Mutating a minibinder against a Phytophthora RxLR effector

The target was an RxLR effector protein from Phytophthora, or possibly one domain of it: MYKRENPNIPTKSVIDTLMTYYSNEALSQVIKNVKKTAVTKTKPTYYENALLDKWAASGKAPAYAVNMLGTSKADQKRLMSIYLEKIKSTASD

The starting binder had 84 residues: HLSKREKEKLAIAREAIDFADDIIEAGAGSPFQRNLAKRMVLAVLKALFKPDGKPLSDEEKEAVLRLIRENDPEAYERLERILQ

The site was mostly helical. Target Leu18, Val30 and Tyr47 formed a hydrophobic patch, flanked by Pro10 and Thr11, Tyr21 and Tyr22, and Asn33 and Val34. The binder met it with its first two helices. All structures and outcomes here came from a prediction model, and real binding may differ. Each mutant was built on the running best, initially the starting binder.

The first mutant combined Phe19Ile and Ala43Val. In binder helix 1, Phe19 lay against target Leu18, Val30 and Tyr47, while Ala43 in helix 2 met target Tyr21. With these mutations, predicted affinity fell sharply. The binder shifted, Ile19 kept only target Tyr47, and Val43 moved to target Val14 and Thr17. Isoleucine may have lacked the reach to span the patch.

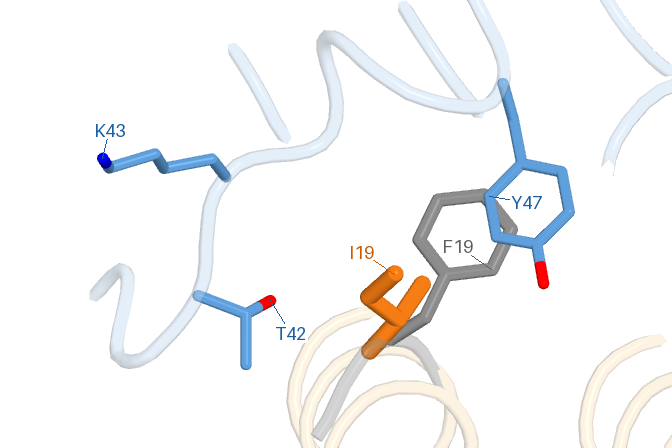
Phe19Ile near target Thr42, Lys43 and Tyr47, with the old binder overlaid on the new pose (old side chain gray, new orange, target residues blue). Here and below, any dashes link polar atoms that lie close in one sampled model; the text counts only contacts that most of the models share.

Glu8Asn and Met40Phe replaced a salt bridge to target Arg4 and a methionine resting on target Leu18 and Tyr22. The modelled complex was much looser than with the running best. No reliable pose emerged, though a rigid ring might fit poorly where flexible methionine had sat.

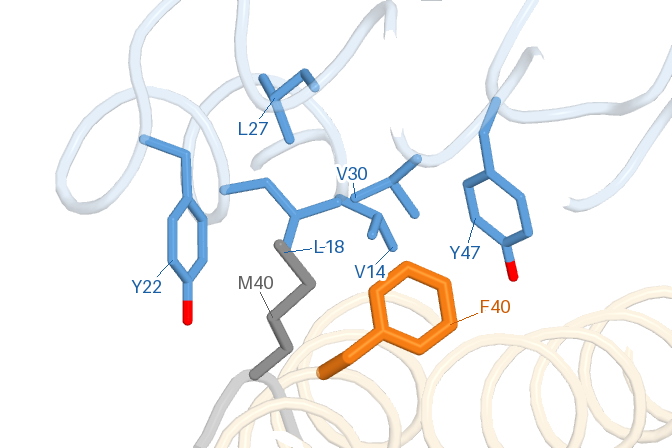
Met40Phe among target Leu18, Tyr22 and Leu27.

Ala26Tyr and Gln33Tyr changed an alanine nestled against target Asn33, Val34 and Thr37 and a glutamine grazing that same asparagine. Predicted binding went far down. Both tyrosines hydrogen-bonded to target Asn33, but the binder shifted and shed contacts with target Pro10, Ser13 and Val34. The added bulk may have displaced helix 1.

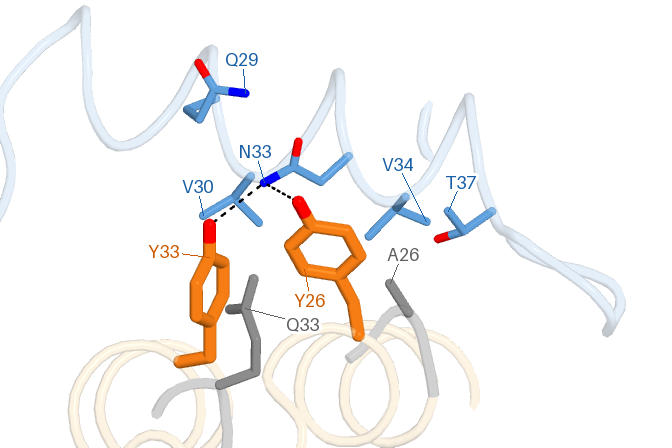
Ala26Tyr and Gln33Tyr beside target Val30, Asn33 and Thr37.

Glu8Tyr, Asp22Glu and Ala26Leu altered the bridge to target Arg4, a hydrogen bond to target Tyr47 and the packing around target Val34. The model had this mutant binding far worse. It could not place the binder with confidence, leaving the cause open.

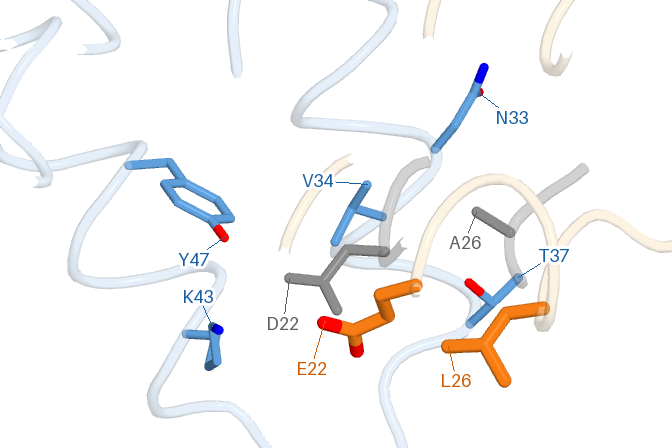
Ala26Leu and Asp22Glu, overlaid on the earlier pose, near target Val34 and Tyr47.

Lys4Asn and Glu8Leu removed two charges near target Arg4, while Val44Ile enlarged a side chain touching target Thr17 and Leu18. Predicted affinity held about steady, and the mutations were not kept. Leu8 brushed target Ile9, Ile44 added target Val14, and binder Glu15 paired with target Lys43. The Arg4 bridge therefore looked dispensable.

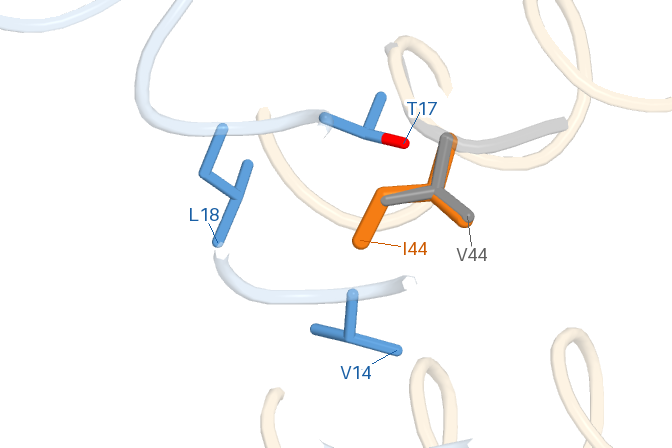
Val44Ile beside target Val14, Thr17 and Leu18.

Arg39Glu reversed a charge that skimmed target Tyr22, and Leu67Tyr changed a helix 3 residue with no lasting target contact. The complex was predicted to be tighter, and this mutant became the running best. Binder Lys46 now leaned on target Tyr21, but neither mutated residue gained a contact, so their roles were unclear.

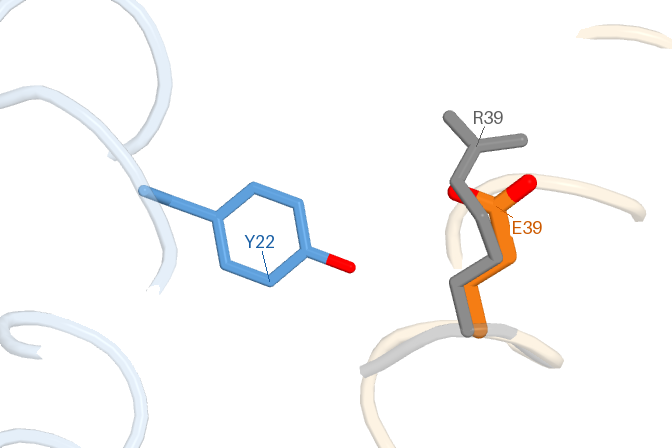
Arg39Glu next to target Tyr22.

Asp18Glu lengthened a side chain salt-bridged to target Lys43, while Phe19Val and Met40Val shortened two that covered target Leu18. Computed binding dropped steeply. There was no dependable pose, but two valines plausibly left the hydrophobic center underfilled.

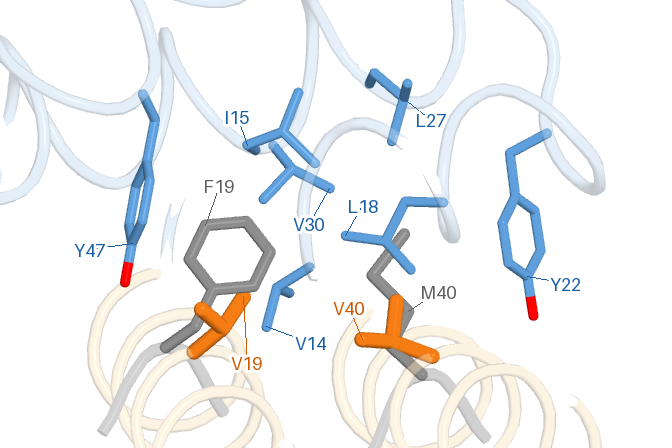
Phe19Val and Met40Val around target Leu18, Tyr22 and Val30.

Ala26Gln, Glu39Val and Ala47Tyr changed the alanine against target Val34 and two residues lightly touching target Tyr22 and Thr17. Together they were expected to make the design bind worse. It adopted a different pose, with Gln26 reaching target Thr40, Val39 on target Leu18, Tyr21 and Tyr22, and Tyr47 on target Pro10 and Ser13. These contacts apparently did not make up for the rearrangement.

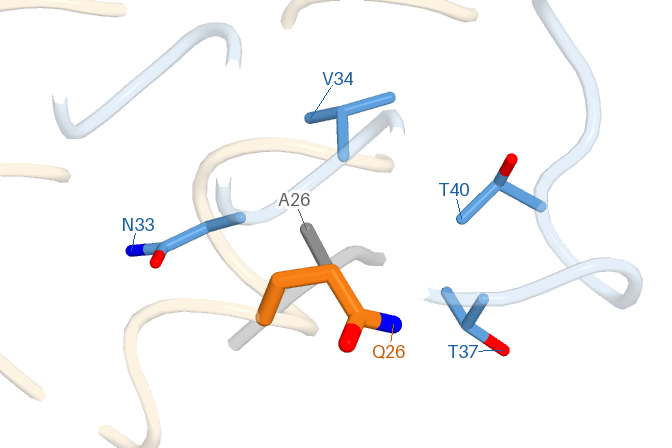
Ala26Gln near target Asn33, Val34, Thr37 and Thr40.

Phe19Leu and Gln33Tyr replaced the ring on the hydrophobic patch and the glutamine beside target Asn33. With this pair, predicted affinity fell. Tyr33 hydrogen-bonded to that asparagine, but Leu19 held only target Tyr47. Losing target Leu18 and Val30 may have contributed.

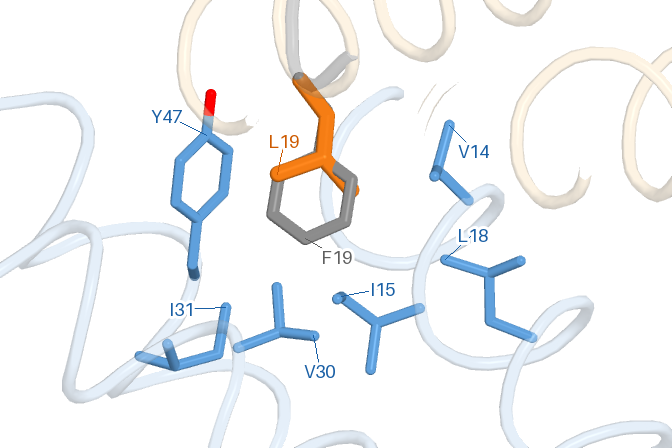
Phe19Leu facing target Leu18, Val30 and Tyr47.

Phe19Leu was then paired with Glu39Arg, removing the same ring and restoring arginine beside target Tyr22. The modelled complex was about as tight as with the running best, which stayed in place. Leu19 again held only target Tyr47, while binder Ala11 picked up target Pro10. Leucine thus seemed tolerable in some combinations, and the result cast doubt on how much Glu39 mattered.

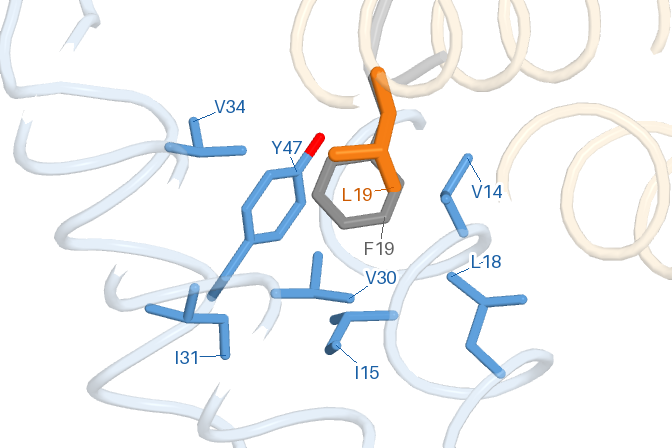
Phe19Leu amid target Leu18, Val30, Val34 and Tyr47.

Asp22Phe, Ile23Trp and Ala43Tyr put aromatics at positions touching target Val34, Val30 and Tyr21, respectively. Predicted binding plunged. No trustworthy pose remained, perhaps because three large rings overfilled spaces where smaller residues already made contact.

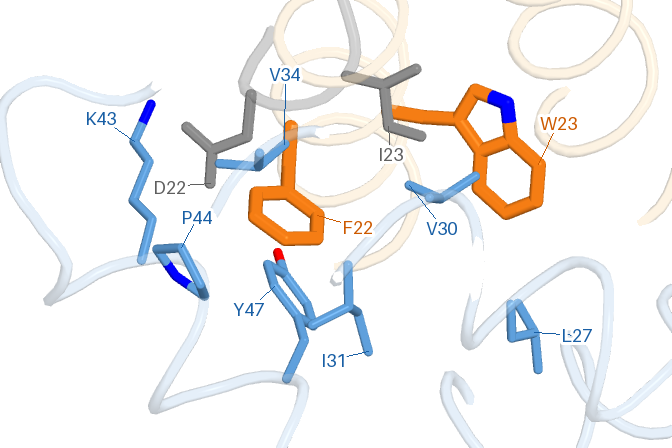
Asp22Phe and Ile23Trp near target Val30, Val34 and Tyr47.

Glu15Val, Glu39Gln and Lys46Glu came next. Binder Glu15 had hydrogen-bonded to target Thr11 and salt-bridged to target Lys43, while the other two sat by target Tyr22 and Tyr21. The mutant was computed to bind far worse, with no clear placement. Valine can make neither of glutamate's polar interactions, which offered one possible reason.

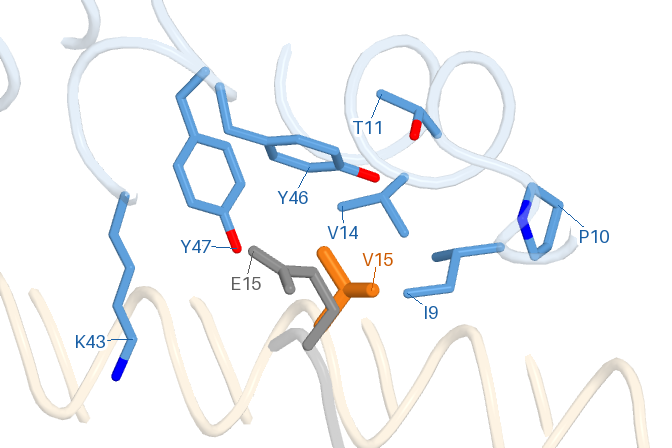
Glu15Val near target Pro10, Thr11 and Lys43.

Arg5Glu in helix 1 and Leu56Tyr in a loop changed residues with no consistent hold on the target. When the binder carried both, its expected affinity fell greatly. Neither new residue engaged the target, yet the pose moved and binder Glu15 lost its hydrogen bond to target Thr11. The contacts did not explain the movement.

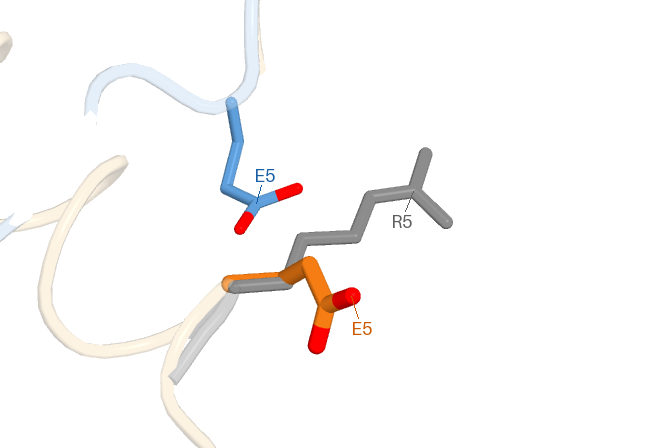
Arg5Glu near target Glu5, with the old binder overlaid on the new pose.

Glu15Lys reversed the charge facing target Lys43, while Ala16Phe and Ala43Phe enlarged alanines beside target Val14 and Tyr21. The predicted complex was far looser. Lys15 still hydrogen-bonded to target Thr11 but formed no salt bridge. Both new rings reached target Val14, and binder Phe19 slid off target Leu18 and Val30. Charge repulsion, crowding or both could have moved the binder.

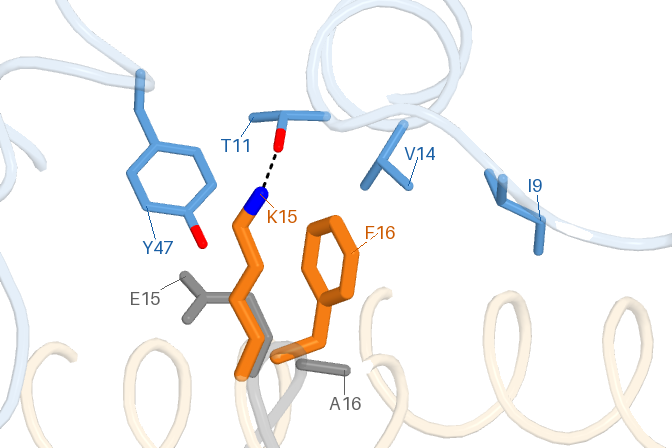
Glu15Lys and Ala16Phe near target Thr11, Val14 and Tyr47, with the old binder overlaid on the new pose.

Glu8Met, Asp18Gln and Gln33Tyr changed a glutamate by now without a stable partner, the aspartate bridged to target Lys43 and the glutamine grazing target Asn33. Predicted binding went up, and all three joined the running best. Met8 settled on target Ile9, Gln18 lay along target Lys43, and Tyr33 hydrogen-bonded to target Asn33. Binder Ala11 and Leu36 also gained contacts, although some packing on target Val14 and Thr17 was lost. A better fit around the rim probably helped, but no single mutation could be credited.

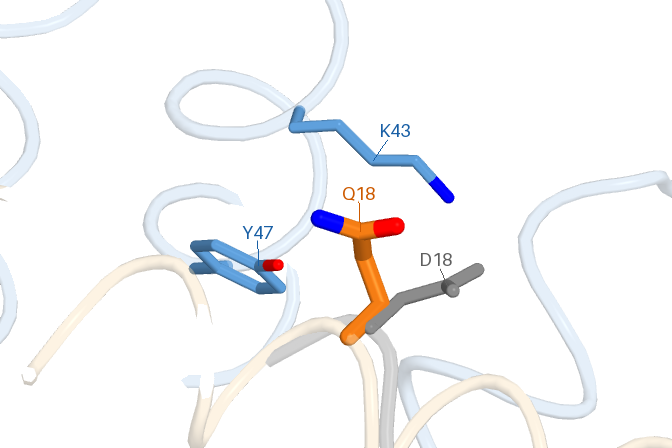
Asp18Gln beside target Lys43 and Tyr47.

Asp21Met in helix 1 and Val64Ile in helix 3 involved no regular target contacts. The model indicated that they made the design bind much worse. Neither new side chain found a partner, but the binder shifted, bringing its Phe32 onto target Tyr22 and its Met8 off target Ile9. The cause was not evident.

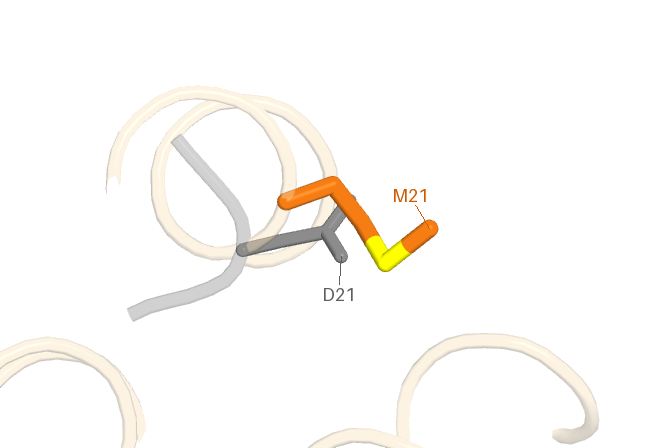
Asp21Met, with no target residue close enough to draw.

Glu15Thr, Tyr33Ala and Leu36Ala trimmed the partner of target Thr11 and Lys43, the ring bonded to target Asn33 and the leucine on target Tyr22. Predicted affinity fell a long way, and the model settled on no firm pose. Giving up three separate footholds was probably too much.

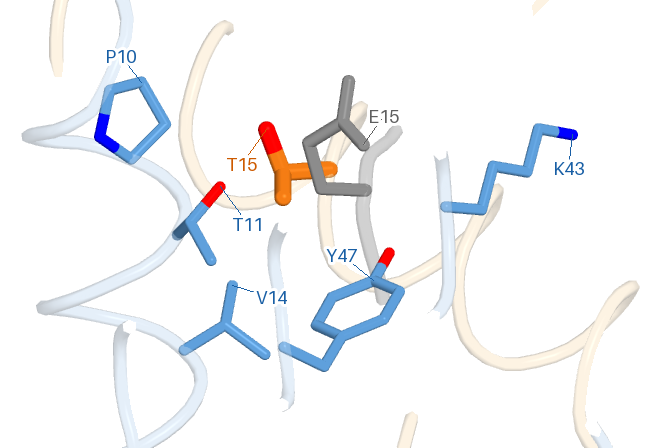
Glu15Thr near target Pro10, Thr11 and Lys43.

Gln18Asp restored aspartate against target Lys43, alongside Asp21Met and Phe32Tyr at positions lacking steady contacts. The complex was predicted to be about as tight, so the running best stood. Asp18 regained its salt bridge, while binder Asp22 lost its hydrogen bond to target Tyr47, and such gains and losses may have cancelled. Met21 appeared tolerable in this setting.

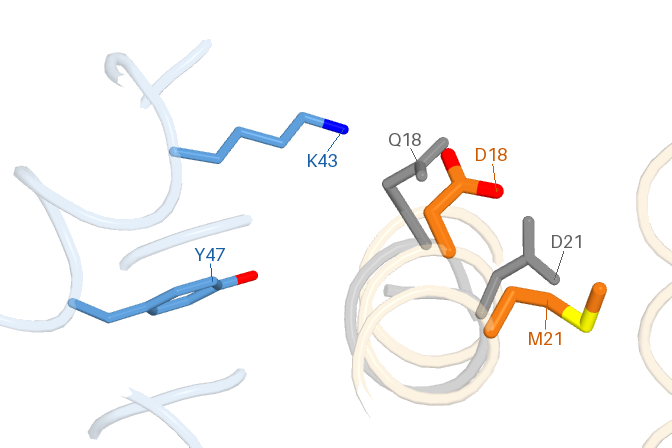
Gln18Asp and Asp21Met with target Lys43 and Tyr47.

Glu15Phe, Glu39Trp and Ala43Leu placed hydrophobic bulk where the binder had met target Thr11 and Lys43, Tyr22, and Tyr21, respectively. Modelled binding went down heavily. In a shifted pose, Phe15 lay on target Thr42, Lys43 and Tyr46, Trp39 made only glancing contact, and Leu43 moved to target Val14, Thr17 and Leu18. Lost polar bonds and a crowded helix 2 were both plausible causes.

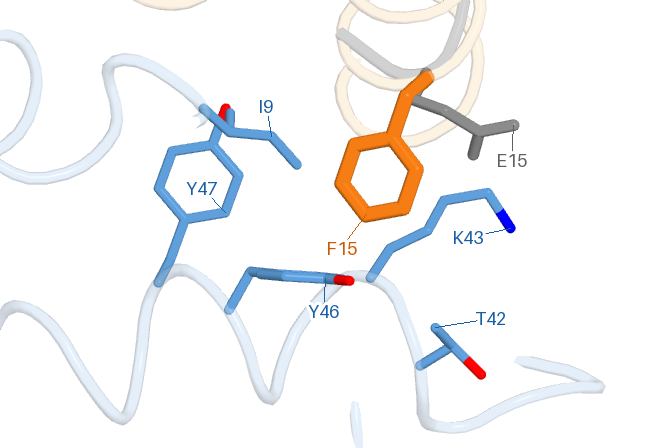
Glu15Phe near target Thr42, Lys43 and Tyr46, with the old binder overlaid on the new pose.

The best design overall carried Glu8Met, Asp18Gln, Gln33Tyr, Arg39Glu and Leu67Tyr. Its interface was modelled with confidence, and it was predicted to bind far better than the start: HLSKREKMKLAIAREAIQFADDIIEAGAGSPFYRNLAKEMVLAVLKALFKPDGKPLSDEEKEAVLRYIRENDPEAYERLERILQ

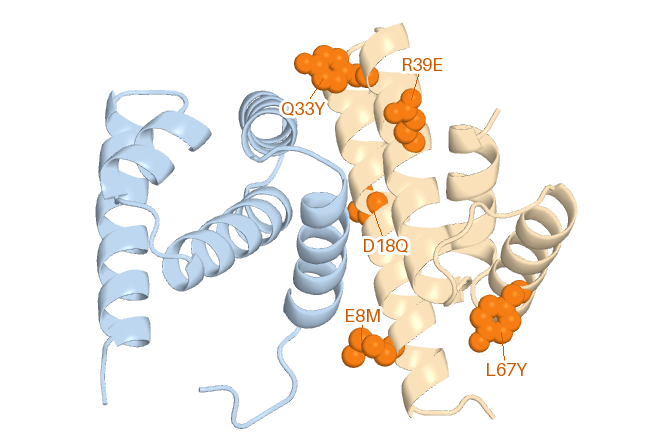
The final complex, with the target pale blue, the binder pale orange and side chains that differ from the start as orange spheres.

Against this target, the predictions favored a hydrophobic center with polar anchors beside it. Binder Phe19 spanned target Ile15, Leu18, Val30, Ile31 and Tyr47, supported by binder Ile23, Leu36, Met40 and Val44. Leucine at position 19 was tolerated in one of two combinations, while mutants with isoleucine or valine there, or without Met40, fared far worse. Binder Glu15 linked target Thr11 and Lys43, and every mutant replacing it did badly. Binder Asp22 added a hydrogen bond to target Tyr47. At the rim, the favored combination was hydrophobic Met8 on target Ile9, polar Gln18 by target Lys43 and Tyr33 bonded to target Asn33.

The predictions also favored keeping binder Ala26 and Ala43 small, since every mutant enlarging either one shifted or lost its pose. Because mutations always came in groups, these preferences remain inferences. They suggest avoiding bulk where the helices already sit close, preserving the central packing and Glu15, and looking for gains around the edge.